Designing a minibinder against a putative DUF2513 protein

The starting design was a helical minibinder of 94 residues, modelled with its second and third helices against a loop-rich patch of a putative DUF2513 protein from Rhodobacterales. Everything said here about structures and binding comes from computational prediction, not from measurement.

Target sequence: MAEMAMWGIDMRRDDELIRKYMFEMEDAPEWVVWFMPDEGDEEGEAKYYHLRLLADEGFLQETGPNGCNFRITNAGHDFIGMMRDEGLWKQMKIRASTVVPRYGLRLLFEVGNAIVRNRLAELGVPLD

Starting binder sequence: SGEVEAAVKKYLAEFAEAFGKSMPGDPNVKAVLRGFEQKMERKMKEYRELEKKGEATEEAKQEAIRRVESAYERAKKNLLANGEQAKREALARQ

Computed backbone of the complex, before any changes:
Amino acid sequence: MAEMAMWGIDMRRDDELIRKYMFEMEDAPEWVVWFMPDEGDEEGEAKYYHLRLLADEGFLQETGPNGCNFRITNAGHDFIGMMRDEGLWKQMKIRASTVVPRYGLRLLFEVGNAIVRNRLAELGVPLD
Amino acid sequence: SGEVEAAVKKYLAEFAEAFGKSMPGDPNVKAVLRGFEQKMERKMKEYRELEKKGEATEEAKQEAIRRVESAYERAKKNLLANGEQAKREALARQ
Repeated sequence: MAEMAMWGIDMRRDDELIRKYMFEMEDAPEWVVWFMPDEGDEEGEAKYYHLRLLADEGFLQETGPNGCNFRITNAGHDFIGMMRDEGLWKQMKIRASTVVPRYGLRLLFEVGNAIVRNRLAELGVPLD
Repeated sequence: SGEVEAAVKKYLAEFAEAFGKSMPGDPNVKAVLRGFEQKMERKMKEYRELEKKGEATEEAKQEAIRRVESAYERAKKNLLANGEQAKREALARQ
């Protein structure tokens, strides 16, 4: 079990790194951020990989002709809003893992949307 | 004094010249210039930490300079390759 946690999760995608990098993107002084890892920088390569995963799912957009430029999309801002709510973020991870042990970014986001919708229903707001 | 600092300043200037003049005000160009500047600032900070510890040997200094140059060359090569690919794709759509 510990061997699986060290191997399967941290080799490709890590939820806390996703959260960290999206906060770094939102906290940046400019709305477009260039990131290219240095040669031999394993941490930087992991960061770039996660930025690419976020772009693949539409939470970031790679912009401009030169590559490695990223901006936050509208969906990305929604995702960040969920991530900054500590209770919601914890609930999202717990519920996603119950559905699929190795959930993807899309499922994690959709679980967050479902929780928010349920909160709206509890407040009497009509759901679509 | 500052051979590492001189290298950093040299490559910041060369990078700005190569990539800063083609589209002034373009958010993507600004991001590249700012991002490279931040990368160089981090490398300078790392070297100054070695000096603070008394570990800034001649070998460490030369390695810092090589890393600055490597970062510049890698960034330049990547940006040129990506720019050429985007140009080819735009022409293919016409």

At the centre, binder residues V32, K39 and A75 packed against the target's W34, while R74 and N78 lay against its M36. On one side, the binder's K39 and K43 formed salt bridges with target D38. On the other, binder N28 hydrogen-bonded to target T63 and N69, and binder P27 rested on target W31. Each trial was made from the baseline, meaning the best design up to that point.

The first trial changed N to D at position 78, in helix 3, and the predicted verdict was detrimental. Aspartate still packed on target M36, and binder R42 gained a salt bridge to target D41, but binder R74 lost its hydrogen bond to the backbone of target P37. The new charge had found no polar partner on the target, which may have made it costly to bury.

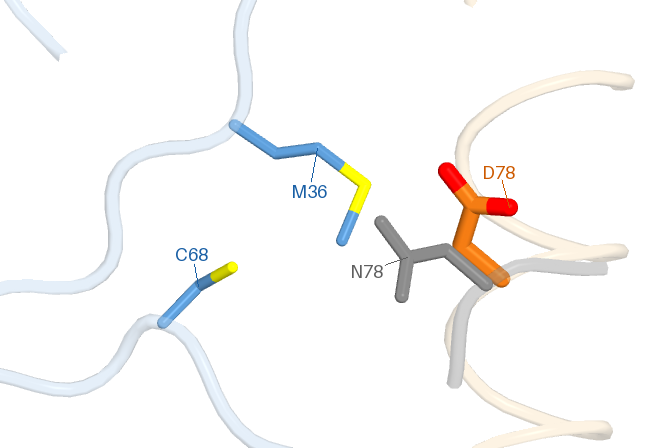
N to D at position 78 beside target M36 and C68, with the old side chain gray, the new one orange and target residues blue. Throughout, dashed lines are the polar contacts of just the one model drawn; the text follows the consensus of the predictions, so the two can differ.

The substitution G to L at position 2 can be thought of as neutral for predicted binding. Neither residue at this end of helix 1 made steady contact with the target. A salt bridge appeared between binder K30 and target E30, without evident benefit.

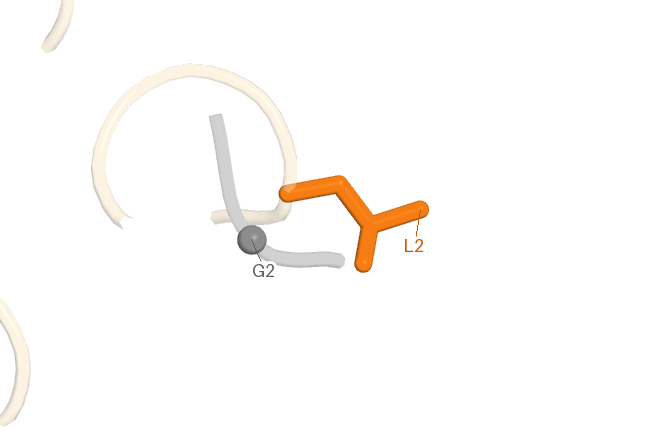
G to L at position 2, with no target residue near enough to draw.

With E to K at position 63, predicted binding resembled that of the baseline. This helix 3 site lay off the interface before and after, which probably explains why reversing its charge mattered so little.

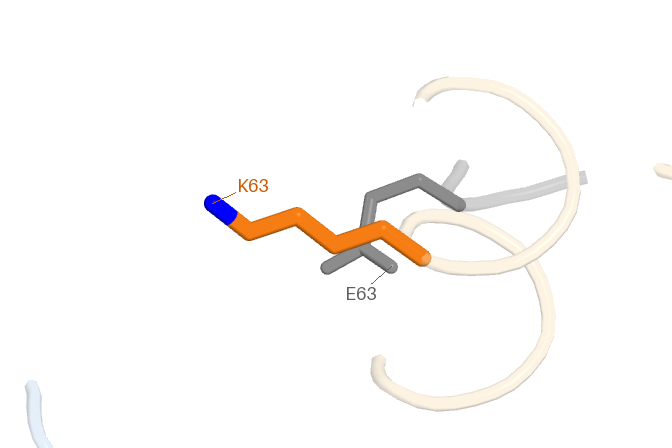
E to K at position 63, with no target residue within drawing range.

The next trial combined N to Q at position 28, A to P at 31 and R to A at 74, and modelled recognition of the target was poorer. The longer glutamine lost the hydrogen bonds to target T63 and N69. Proline, which tends to disturb helices, packed on target E30 and V32 instead of V32 and V33. Alanine only grazed target M36, giving up the arginine's bonds to target P37 and E45. A few contacts formed elsewhere while others vanished, and any of the three substitutions could have been responsible.

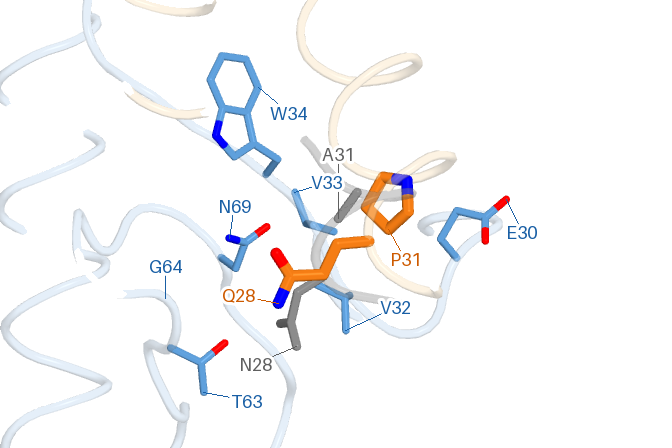
N to Q at position 28 and A to P at 31, with target E30, V32, V33, T63 and N69.

For A to L at position 18 together with A to V at 75, the computed verdict was beneficial, and the pair entered the baseline. Position 18, in helix 1, had no steady target contact either way, while valine at 75 packed on target W34 as alanine had. Binder F19 and V32 gained contact with target N66, and binder K30 paired with target E30. This trial alone could not say which substitution helped.

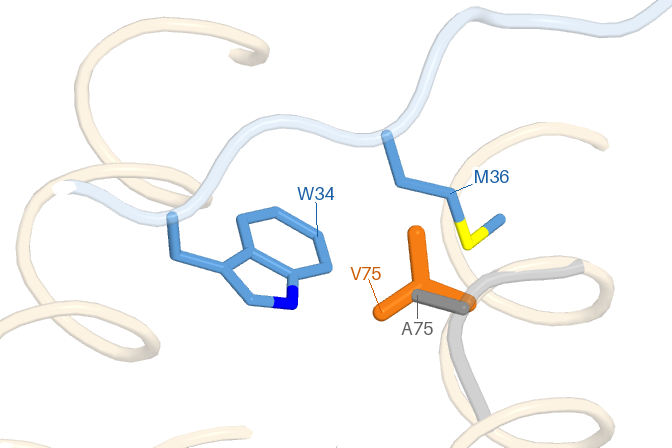
A to V at position 75, with target W34 and M36.

Changing R to L at position 34 amounted to a neutral substitution for predicted binding. The arginine, in helix 2, had no steady partner, and leucine merely brushed target E30. Binder F19 lost its contact with target N66, suggesting that this contact was worth little.

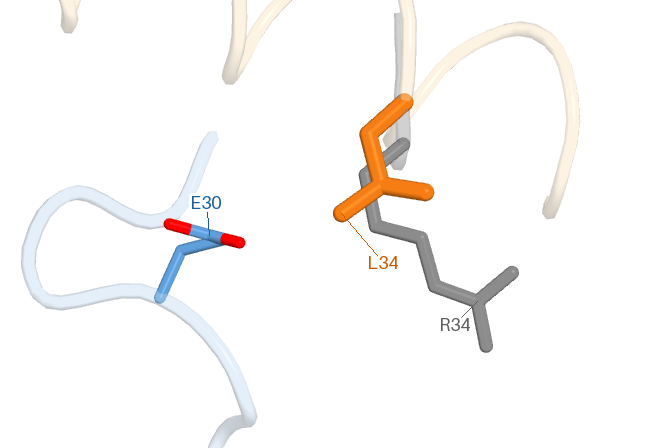
R to L at position 34, near target E30.

With K to Q at position 43, predicted binding trailed the baseline. The lysine in helix 2 had formed a salt bridge with target D38, which the uncharged glutamine scarcely reached. Binder V32 also lost contact with target N66. The simplest reading was that this acidic part of the target favored a positive partner.

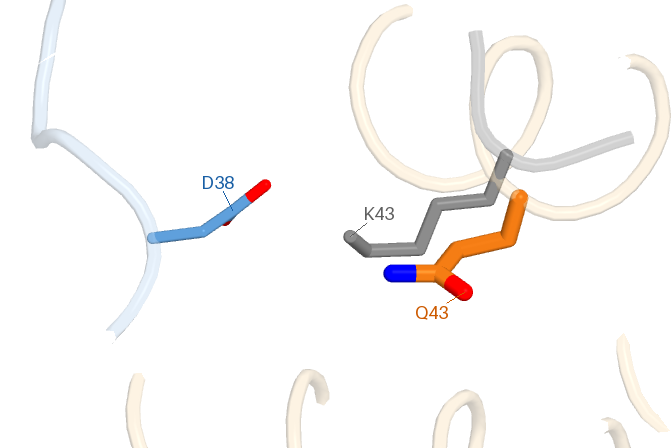
K to Q at position 43, beside target D38.

In the variant with P to L at position 27, K to N at 39 and A to Q at 71, computed recognition was far poorer. No reliable binding arrangement emerged, so the new contacts could not be read. In the baseline, P27 had packed on target W31, and A71 had lightly touched target D38. K39 had done three jobs, packing on target W34, hydrogen-bonding to the backbone of target M36 and pairing with target D38. A short, neutral asparagine seemed unlikely to replace all that, though its effect was not isolated.

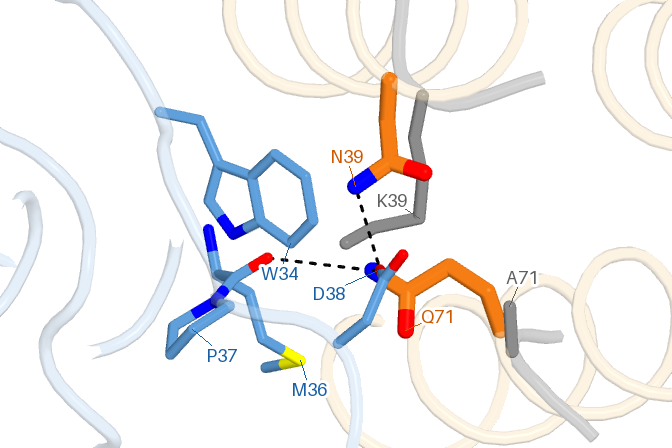
K to N at position 39 and A to Q at 71, with target W34, M36, P37 and D38.

For P to A at position 27, the predicted effect was inconsequential. Alanine packed on target W31 just as proline had, so a small nonpolar side chain appeared sufficient here.

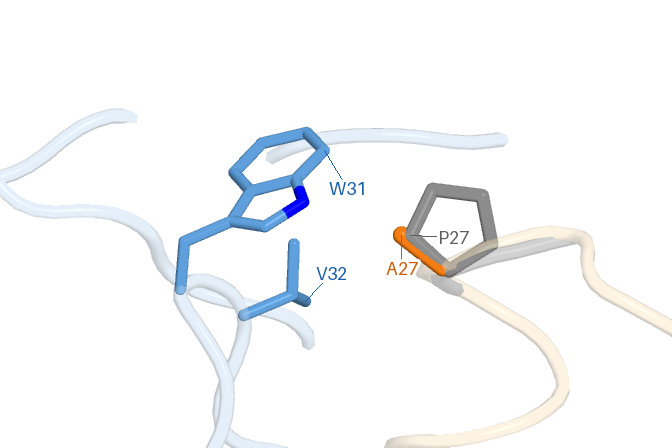
P to A at position 27, with target W31 and V32.

The reversal V to A at position 75 was an upgrade to predicted binding and was carried forward. Alanine still packed on target W34. Binder N78 now packed on that tryptophan and hydrogen-bonded to it, and binder N28 gained packing on target N69, while the contacts that had arrived with the earlier pair disappeared. The smaller side chain may have let helix 3 settle closer to the ring.

The baseline now differed from the start only by leucine at 18, so the earlier gain could be assigned to that residue. Direct contacts did not explain its benefit, although better packing within the binder was a possibility.

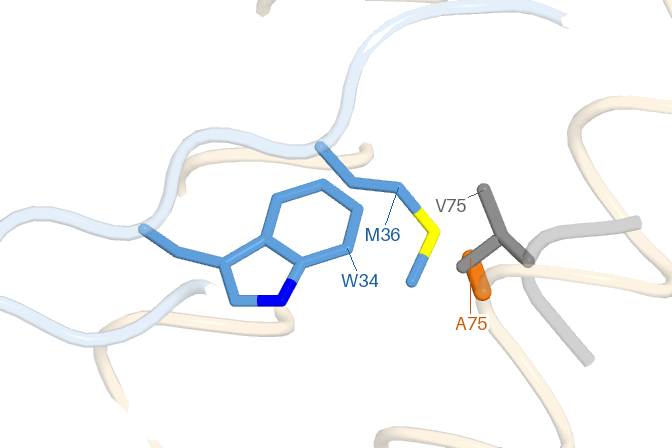
V to A at position 75, with target W34 and M36.

With N to E at position 28, A to V at 31 and R to K at 66, predicted binding fell far behind the baseline. Glutamate hydrogen-bonded to target T63 and N69 but lacked the asparagine's packing on them. Valine spread its contact from target V32 to V33, W34 and N69, and position 66 stayed off the interface. Meanwhile binder P27, A81 and N82 lost contacts with target W31, P65 and N69, respectively. Larger side chains at 28 and 31 may have pushed the surfaces out of register, though neither was tested alone.

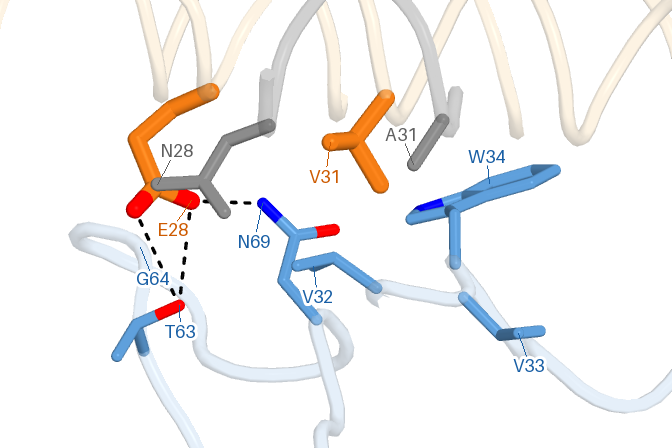
N to E at position 28 and A to V at 31, with target V32, V33, W34, T63 and N69.

In the variant with L to Y at position 33, N to D at 78 and A to R at 92, modelled recognition improved, and all three joined the baseline. Positions 33 and 92 made no steady target contact before or after. Aspartate at 78 gave up packing on target W34 but kept the hydrogen bond to it, added another to target N66 and stayed against target M36. Binder K39 gained packing on target D38, and binder Q85 traded contact with target P65 for a hydrogen bond to the backbone of target T63.

The same aspartate had been unfavorable in the first trial, where it lacked these hydrogen bonds. Having donors within reach may have made the difference, but the credit could not be divided among the three substitutions.

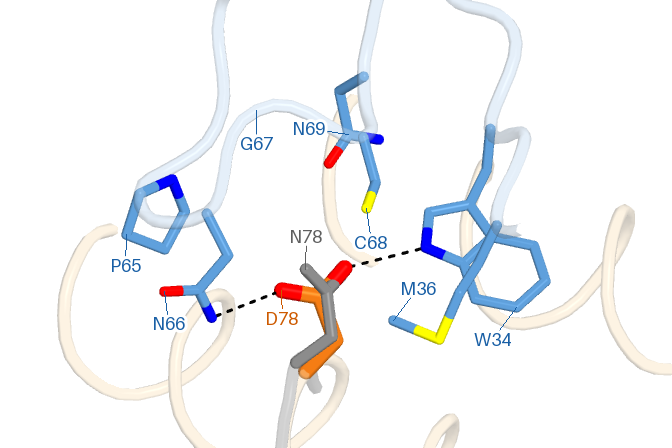
N to D at position 78, with target W34, M36, P65 and N66.

For K to R at position 30, R to V at 34 and D to V at 78, the predicted verdict was detrimental. Arginine at 30 gained a salt bridge to target E30, while valine at 34 only skimmed that residue, on which the old arginine had packed. Valine at 78 packed on target W34 and M36 but could not hydrogen-bond, and binder Q85 slipped back from target T63 to P65. The lost polar bonds were a plausible cause, though an unproven one.

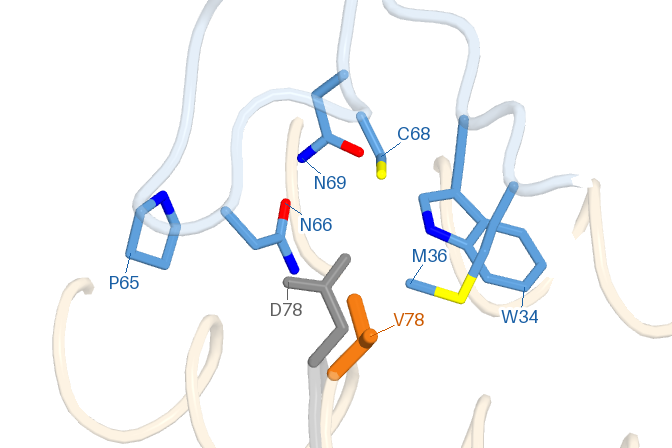
D to V at position 78, with target W34, M36 and N66.

Taken together, K to E at position 9, R to K at 34 and Q to F at 85 were neutral for predicted binding. Position 9 remained off the interface, and lysine at 34 lost the packing on target E30. Phenylalanine at 85 replaced the hydrogen bond to target T63 with packing on target P65, so this edge seemed to accept either kind of contact.

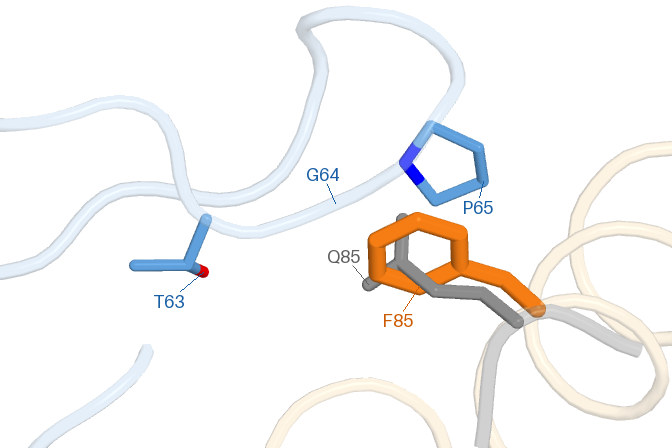
Q to F at position 85, with target T63, G64 and P65.

With G to V at position 35, predicted binding trailed the baseline by a wide margin. The glycine in helix 2 had only just touched target W34, whereas valine packed on it, as binder A31 and D78 now did too. Binder R66 gained a salt bridge to target E39, and binder K39 lost its packing on target D38. Added contact was no guarantee of a better fit: the glycine probably left room for the tryptophan, which a branched side chain crowded.

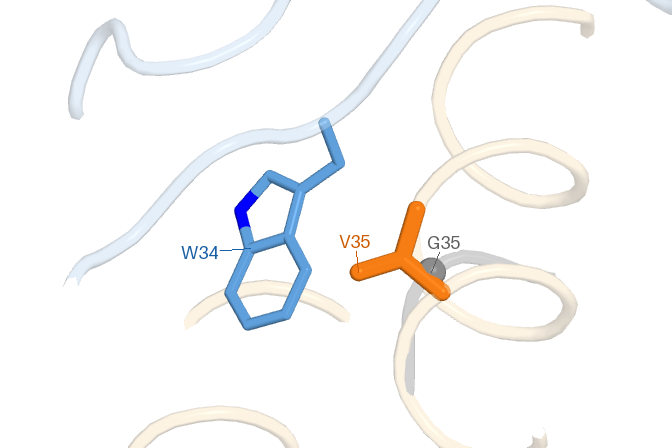
G to V at position 35, beside target W34.

In the variant with V to A at position 32 and R to K at 34, computed recognition was about equal to the baseline's. Alanine kept the contact with target W34, and lysine packed on target E30 and added a salt bridge to it. Binder D78 gained contact with target C68, while binder K39 lost its packing on target D38. Once again, pairing with target E30 brought no evident advantage.

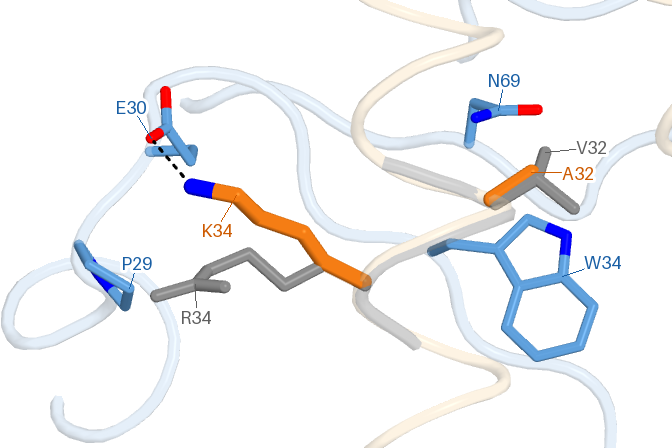
V to A at position 32 and R to K at 34, with target P29, E30, W34 and N69.

The best design overall carried A to L at position 18, L to Y at 33, N to D at 78 and A to R at 92. It was predicted to bind far better than the start, with a confidently modelled interface, although only position 78 among the four made steady target contact.

Final binder sequence: SGEVEAAVKKYLAEFAELFGKSMPGDPNVKAVYRGFEQKMERKMKEYRELEKKGEATEEAKQEAIRRVESAYERAKKDLLANGEQAKREALRRQ

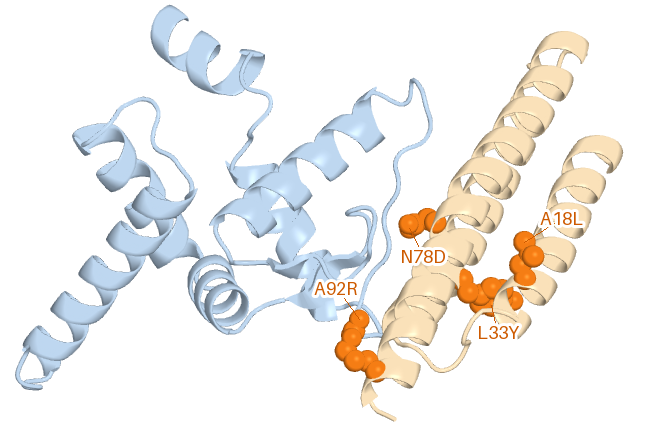
The final complex, with the target pale blue, the binder pale orange and side chains that differ from the start as orange spheres.

The predictions favored a binder that left room for target W34, with glycine at 35 and alanine at 75, and disfavored valine at either site. They favored a positive charge at 43 facing target D38. The best design also kept K39 and R74 along the target's M36 to D38 stretch, N28 against target T63 and N69, and a small alanine at 31, though these were only ever changed in groups. At binder position 78, the models leaned toward a short polar side chain able to hydrogen-bond to target W34 and N66, and away from an aspartate without such partners. Leucine at 18 was favored from outside the interface, while binder positions 27, 32, 34 and 85 tolerated some variation. Above all, the predictions argued against crowding the central tryptophan or giving up established polar bonds in exchange for more packing.